The target is a transcobalamin-like C-terminal domain-containing protein from Bacilli, possibly a single domain of it: MKKWLFLMSASATLVACGTEATETAESINQANDLIEVTINVAVDGETIEDGSITSNVEEDAVLFDVMEASFDVEDEDGFITAINGYEQDEDANKYWLFDLNGEMAPVGAQDLELSDGDVVDFNLEELE

The starting binder is this nanobody: QVKLQESGGGLVQPGESLTLSCAVSVRNLKYYKSGWYRQAPGKQREMVASIFPGGSTKYLDSVKGRFTVSRDNTKNTVKLQMNSLKPEDTAIYYCNALPLWSRRHGDYWGQGTQVTVSS

Here is the predicted structure of the unmutated complex.
């Protein structure tokens, strides 16, 4: 328990109520304008191992940068060609495509600035 | 925003040829699936020819062997060579491009160019 180790360092820390929570929460909030985003990565509709994450990132973080920070990503000019060793297959017309909040992404990953609560779904799938 | 501009349409006799051209305002057309659709009066728009980012092509069965789609990634142009034209090929032809990042269709379309084959 991360909270546990912190709690055991002071005699009243385990049950301490407003003081430690207020200090920690205020310091974190003052230091960062973080947003929460969810990224799911699948191959042919099946989520890969370690393919679903929820991450706290800076406000207006760019999707491509978040992908590079969160997964083993390969790209050409900002167009993702592999995620965690799953490579595109040009002969089979299979490519890494994504949705933003269940809808068409308006721009590519290198140009997409994220908002709080965004859900991004990547899928390696055949391009019709 | 992606802009597409078709050219090369016109009125021709059966058996003649036309070349359609489409200029695509993107940095690198290699990262788009692109091609040609057509729409005759009273019909739904249909795929005629597509060229995929990796260079493979697909054709509507009725044009296979007569039409050839090609692309020049240096000039960001997509072309449709139309040979042995028939009255049934009469339609407005639309260039399109699909960015490689999107799972859902939100294709960019040109304004279309008319091809009319006399009967």
């Amino acid at each position: 328990m991360k909270k546990w180790l912190f709690l055991m360092s002071a005699s009243a820390t385990l049950v301490a109520c407003g003081t430690e929570a207020t200090e920690t929460a205020e310091s974190i909030n003052q230091a960062n304008d973080l947003i929460e985003v969810t990224i799911n990565v699948a191959v042919d509709g099946e989520t890969i191992e370690d393919g679903s994450i929820t991450s706290n990132v800076e406000e207006d973080a760019v999707l491509f940068d978040v992908m590079e920070a969160s997964f083993d990503v390969e790209d050409e000019d900002g167009f993702i060609t592999a995620i965690n060793g799953y490579e595109q297959d040009e002969d089979a017309n299979k490519y890494w495509l994504f949705d933003l909040n269940g809808e068409m992404a308006p721009v590519g990953a290198q140009d997409l600035e994220l908002s709080d609560g965004d859900v991004v779904d990547f899928n390696l799938e055949e391009l019709e | 925003q992606v802009k597409l501009q078709e050219s090369g349409g016109g009125l021709v006799q059966p058996g003649e040829s036309l070349t359609l051209s489409c200029a695509v305002s993107v940095r690198n057309l290699k990262y788009y699936k692109s091609g040609w659709y057509r729409q005759a009066p009273g019909k739904q728009r249909e795929m005629v020819a597509s060229i995929f980012p990796g260079g493979s092509t697909k054709y509507l069965d009725s044009v296979k062997g007569r039409f050839t789609v090609s692309r020049d990634n240096t000039k960001n142009t997509v072309k449709l060579q139309m040979n042995s034209l028939k009255p049934e090929d009469t339609a407005i032809y639309y260039c399109n491009a699909l960015p490689l990042w999107s799972r859902r269709h939100g294709d960019y379309w040109g304004q279309g160019t008319q091809v009319t084959v006399s009967s």

All structures and binding changes here come from computing and scoring interfaces, not from measurement.

## Trial 1: F52→V, L100→I, S102→Y

With each chain numbered sequentially, binder F52 in CDR2 lies against target N93 and L127. In CDR3, L100 meets target Y95, and S102 grazes target L97, F98, M104 and A105. The variant ranks worse, so the starting sequence remains the working design. No reliable binding geometry emerges to show which mutation is responsible.

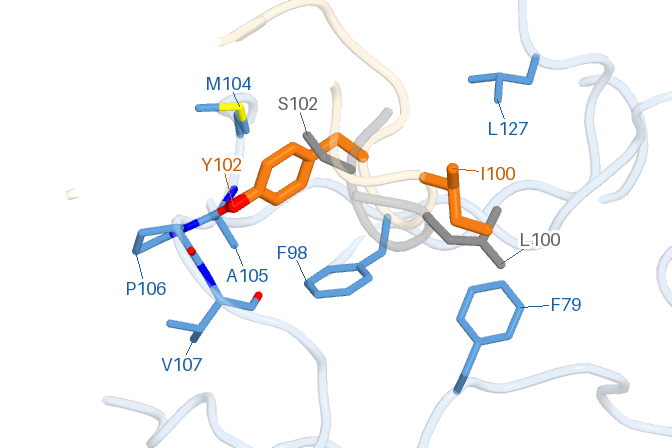
S102→Y and L100→I near target F79, F98, M104 and L127, with old side chains gray, new ones orange and target residues blue. Here and below, any dashes link polar atoms that lie close in one sampled model; the text counts only contacts that most of the models share.

## Trial 2: F52→A, L100→I, R104→G

F52 and L100 change again, now with CDR3's R104, which forms a salt bridge to target D99 and a hydrogen bond to the target G102 backbone. Predicted affinity falls. The new contacts are uncertain; glycine cannot keep the salt bridge, but that is only one possible cause.

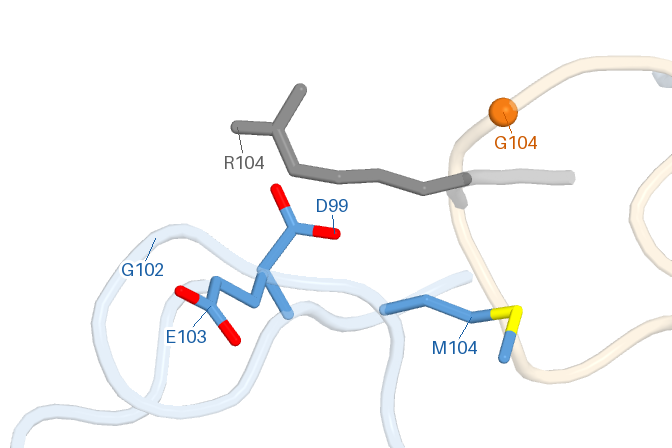
R104→G beside target D99, G102, E103 and M104.

## Trial 3: R103→S

Binder R103 forms salt bridges with target D99 and E125, and its backbone bonds to that of target F98. The variant ranks about the same and is not kept. Its placement is unclear, though the tie suggests that this design depends little on the charge at 103.

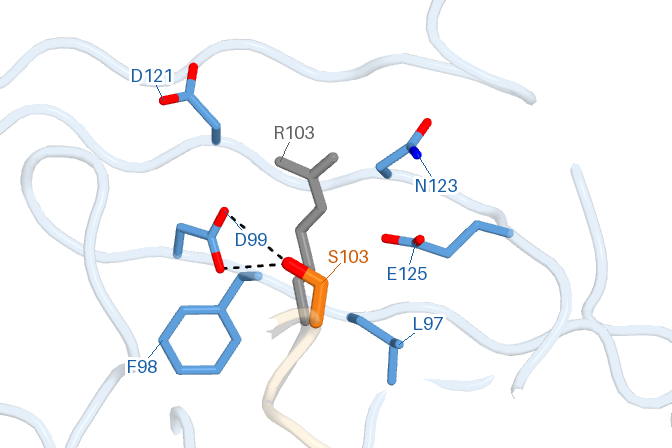
R103→S near target F98, D99, N123 and E125.

## Trial 4: S102→L

The small binder S102 only brushes target L97, F98, M104 and A105. With leucine, the nanobody is predicted to bind more weakly. The model gives no dependable contacts, but a larger, nonpolar side chain may fit poorly beside this target strand.

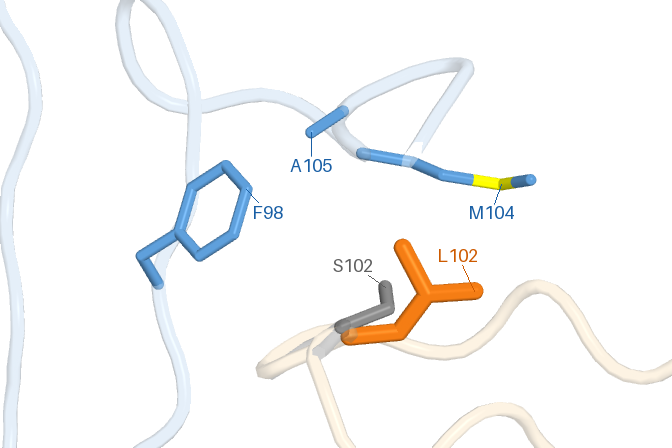
S102→L beside target F98, M104 and A105.

## Trial 5: K33→N, G54→V, R103→M

K33 in CDR1 reaches target L127 and E128, the G54 backbone bonds to target Y95, and R103 pairs with target D99 and E125. The combination is inferior by the score. Removing positive charges may be costly against an acidic surface, although no trustworthy structure confirms this.

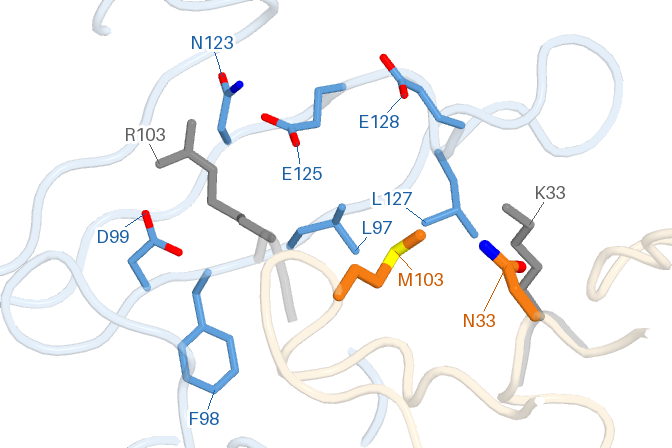
R103→M and K33→N, with the variant laid onto the earlier design's pose, near target D99, E125, L127 and E128.

## Trial 6: K33→H, L100→G, S102→T

Binder K33 touches the target's C-terminus, L100 rests on target Y95, and S102 skims the surface around target M104. This variant is predicted to bind worse. Its interface is unresolved; glycine gives up leucine's nonpolar surface, but the other mutations may also matter.

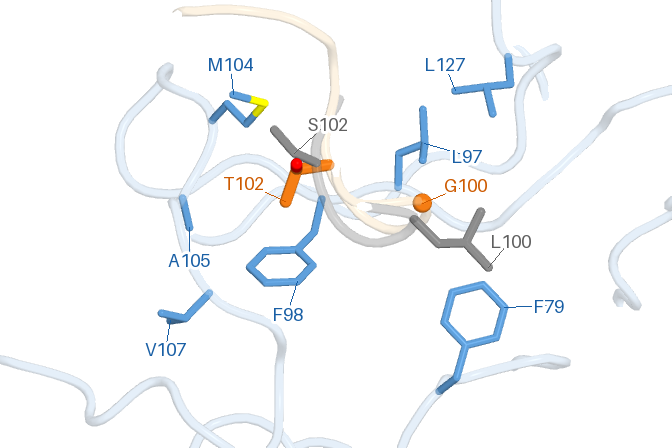
S102→T and L100→G near target F79, L97, F98 and M104.

## Trial 7: F52→A

The aromatic ring of binder F52, lying against target N93 and L127, is removed with no other change. Predicted affinity rises sharply, and this becomes the working design.

A52 contacts target E90, and the interface rearranges. Binder R27 and K30 gain salt bridges to target D111 and D77, respectively. K33 trades its contact with target L127 and bond to E128 for a hydrogen bond to target N93, while Y31 loses its earlier bond to target D77 and now reaches that residue's backbone. The bulky ring probably obstructs this more favorable seating. Trial 2 contains the same mutation, showing how companions can mask a benefit.

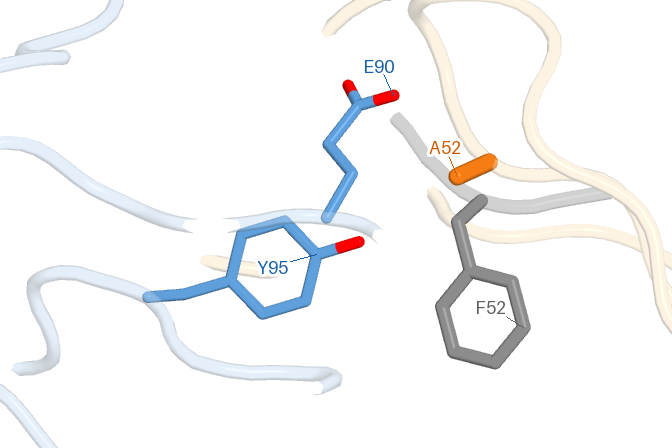
F52→A, with the old binder laid onto the new pose, near target E90 and Y95.

## Trial 8: L100→F, W101→L, S102→G

Binder L100 now lies against target F79 and Y95. W101 pairs backbones with target F98 and touches target A105, V107 and G108, while S102 bonds to the A105 backbone. The variant ranks far worse. It cannot be placed with confidence; changing consecutive residues may disturb how CDR3 follows the target strand.

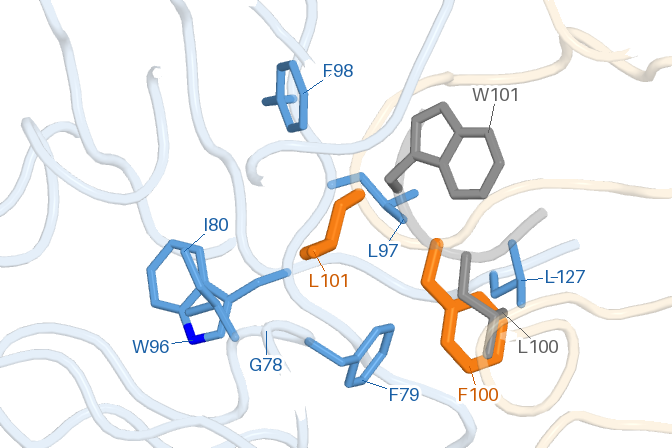
W101→L and L100→F near target F79, W96, L97 and F98.

## Trial 9: R104→H

Binder R104 still pairs with target D99, bonds to the target G102 backbone and touches target M104. Predicted affinity falls steeply. No reliable contacts are available, but histidine is shorter and mostly uncharged, so loss of the salt bridge is a plausible cost in this design.

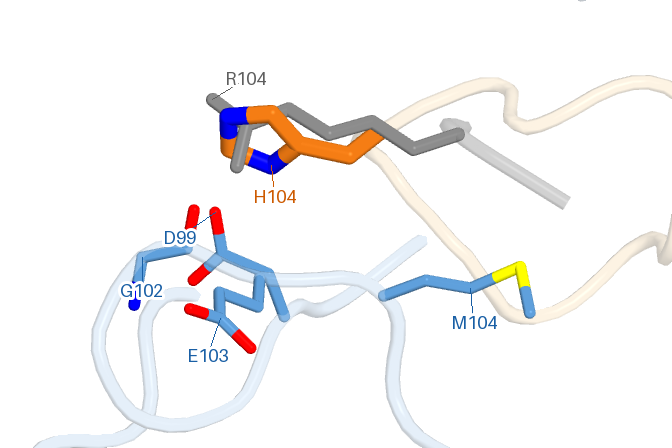
R104→H beside target D99, G102, E103 and M104.

## Trial 10: S56→V, P99→I, R104→Y

S56 in CDR2 hydrogen-bonds to target D91, P99 in CDR3 just reaches target L127, and R104 pairs with target D99. The result is far inferior by the score. With the geometry uncertain, either the lost charge or the loss of proline's constraint on the loop could contribute.

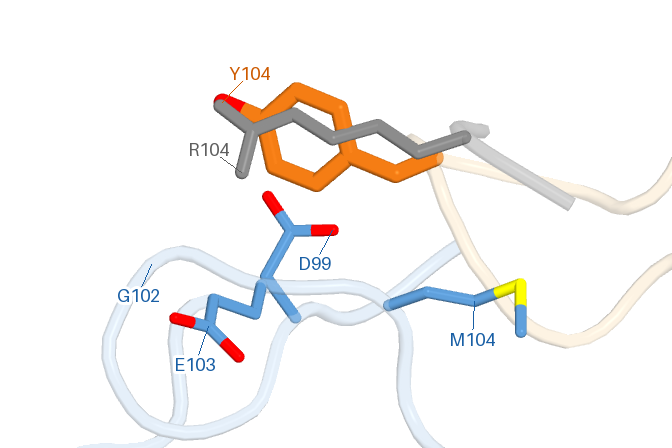
R104→Y beside target D99, G102, E103 and M104.

## Trial 11: K30→I, S56→V, R104→H

Each outgoing binder residue makes a polar link: K30 to target D77, S56 to target D91 and R104 to target D99. The variant is predicted to bind more tightly and becomes the working design.

I30 settles against target E76 and F79, V56 against target E90 and D91, and H104 keeps only the contact with target M104. Binder P53 also meets target F79, and K58 bonds to the target D91 backbone. Since R104→H alone is very unfavorable, the other mutations evidently compensate, perhaps through nonpolar burial around target F79. Their separate contributions are unknown.

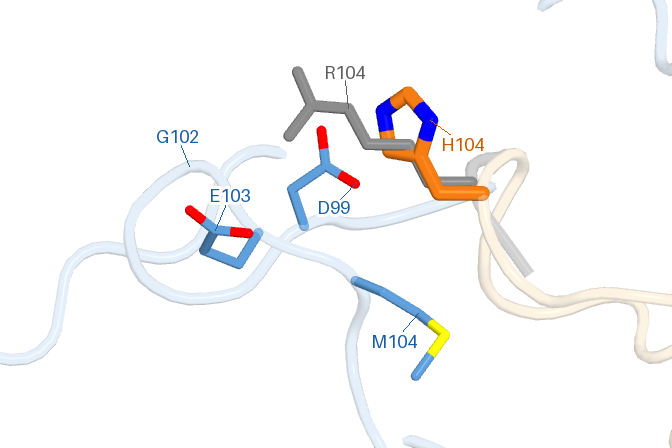
R104→H with target D99, G102, E103 and M104.

## Trial 12: L98→V

Binder L98, early in CDR3, rests against target L127. With valine, the nanobody is predicted to bind far more weakly. V98 makes no consistent target contact, suggesting that it is too short to reach L127, though its branching near the backbone could also alter the loop.

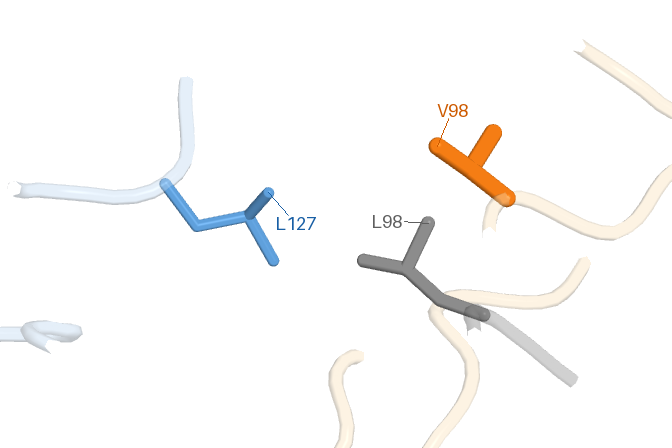
L98→V beside target L127.

## Trial 13: I30→V, Y31→L, H104→S

Binder I30 and Y31 both contact target F79, with Y31 also bonding to target Q110 and the target D77 backbone. H104 touches target M104. The variant ranks far worse. Its contacts cannot be assigned, but every side chain shrinks, which may leave F79 and M104 less well covered.

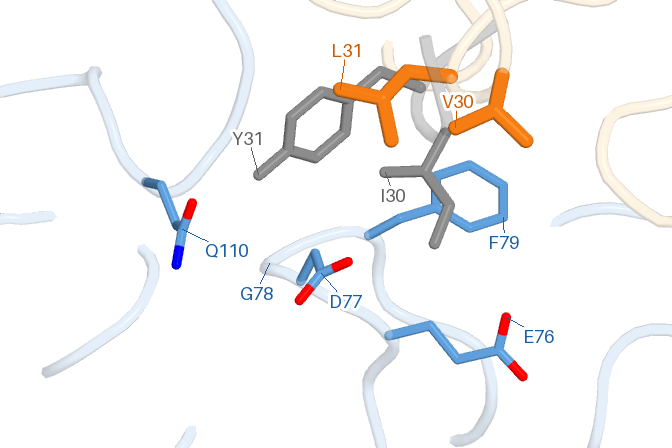
Y31→L and I30→V near target E76, D77, F79 and Q110.

## Trial 14: Y31→F, G54→A, L100→F

Binder Y31 bonds to target D77 and Q110, the G54 backbone bonds to target E90, and L100 meets target F79 and Y95. Predicted affinity falls a long way. No convincing complex emerges; losing the tyrosine hydroxyl and crowding position 100 are both possible reasons.

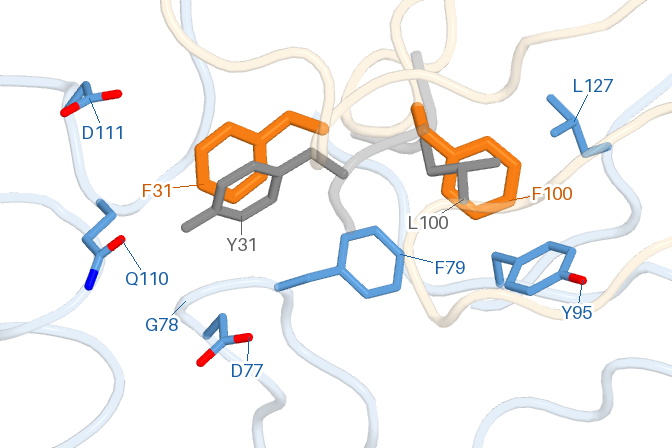
L100→F and Y31→F near target D77, F79, Y95 and Q110.

## Trial 15: Y31→M, G54→N, L100→D

The same binder residues change: Y31 and L100 beside target F79, and G54 beside target E90. The variant is predicted to bind far worse. Its placement is doubtful, but burying aspartate's charge against aromatic rings is likely costly, and methionine cannot replace tyrosine's hydroxyl.

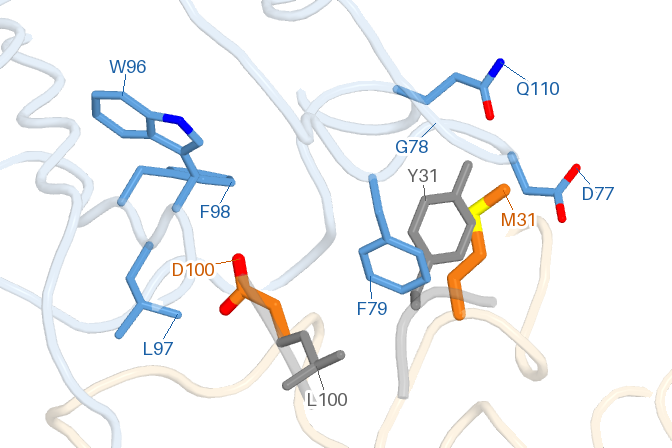
Y31→M and L100→D near target D77, F79, L97 and Q110.

## Trial 16: S34→M, G54→L, W101→V

S34 in CDR1 has no lasting target contact, and G54 bonds through its backbone to target E90. Binder W101 lies along target F98, A105, V107 and G108. The combination is superior by the score and becomes the working design.

L54 keeps the backbone bond and adds contacts with target E76 and E90. V101 covers less surface but retains its backbone pairing with target F98, while M34 has no regular target partner. Binder Y31, V56 and S102 gain hydrogen bonds to target G78, E90 and F98, respectively, whereas I30, L98 and H104 lose their contacts with target E76, L127 and M104. The additions may outweigh the losses, but no single mutation can be credited.

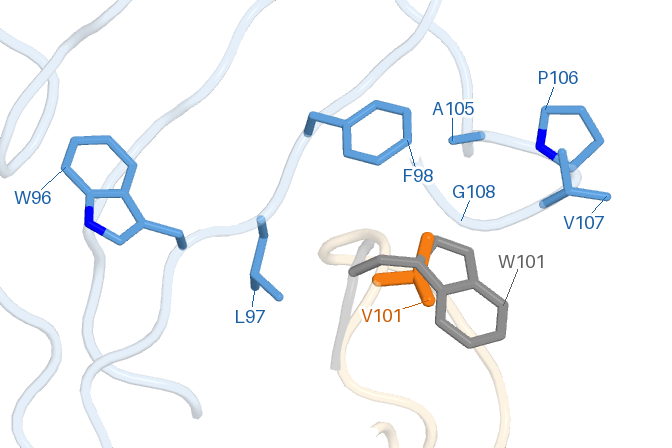
W101→V near target F98, A105, V107 and G108.

## Trial 17: G106→E

G106 in CDR3 makes no persistent contact with the target. Predicted affinity is essentially unchanged, and the working design stays. E106 also finds no partner, which probably explains the tie, although binder H104 regains contact with target M104.

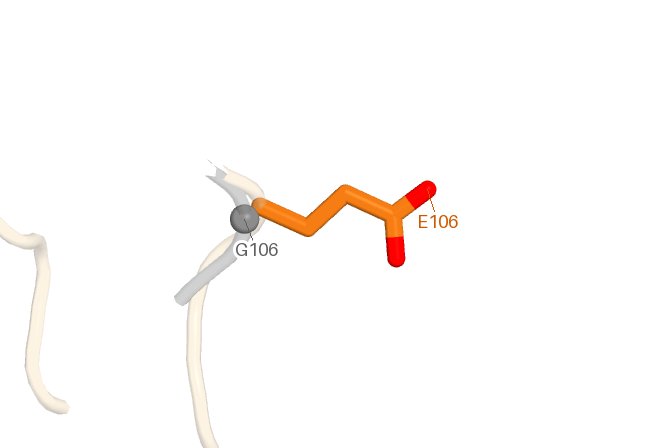
G106→E, with no target residue close enough to draw.

## Trial 18: V56→S, L100→I, H105→R

Binder V56 rests on target E90 and D91, L100 on target F79 and Y95, and H105 on target M104. The variant ranks worse and is dropped. S56 hydrogen-bonds to D91 and I100 keeps both aromatic partners. R105 only grazes target E128, leaving M104 to binder H104. Poorer packing at 56 or 105 may explain the decline.

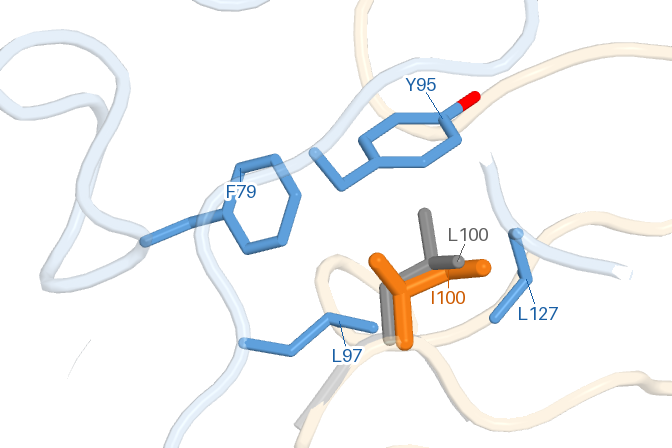
L100→I near target F79, Y95, L97 and L127.

## What the predictions favor

The best design comes from trial 16 and ranks far better than the start. It carries K30→I, S34→M, F52→A, G54→L, S56→V, W101→V and R104→H.

Final sequence: QVKLQESGGGLVQPGESLTLSCAVSVRNLIYYKMGWYRQAPGKQREMVASIAPLGVTKYLDSVKGRFTVSRDNTKNTVKLQMNSLKPEDTAIYYCNALPLVSRHHGDYWGQGTQVTVSS

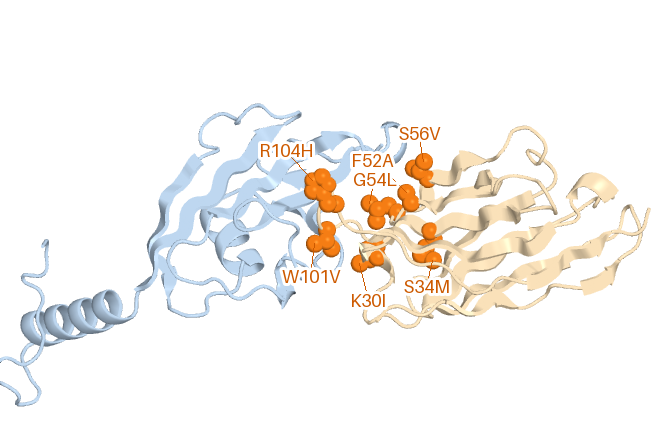
The whole final complex, with the target pale blue, the binder pale orange and side chains that differ from the start as orange spheres.

The predictions favor nonpolar cover for target F79, supplied by binder I30, Y31, P53 and L100. In CDR2, a small residue at 52 is the clearest single gain, and aliphatic L54 and V56 lie along target E90 while bonding to it through their backbones. In CDR3, position 101 pairs backbones with target F98 and need not be tryptophan, and 102 prefers small, polar serine to leucine. Binder R27 meets target D111, and R103 meets target D99 and E125, though the benefit of these charges is not established.

The predictions argue against bulky phenylalanine at binder 52, shortening L98 to valine, and replacing R104 without compensation elsewhere. They also favor keeping Y31 and L100: every variant altering either ranks worse, although each carries other mutations too.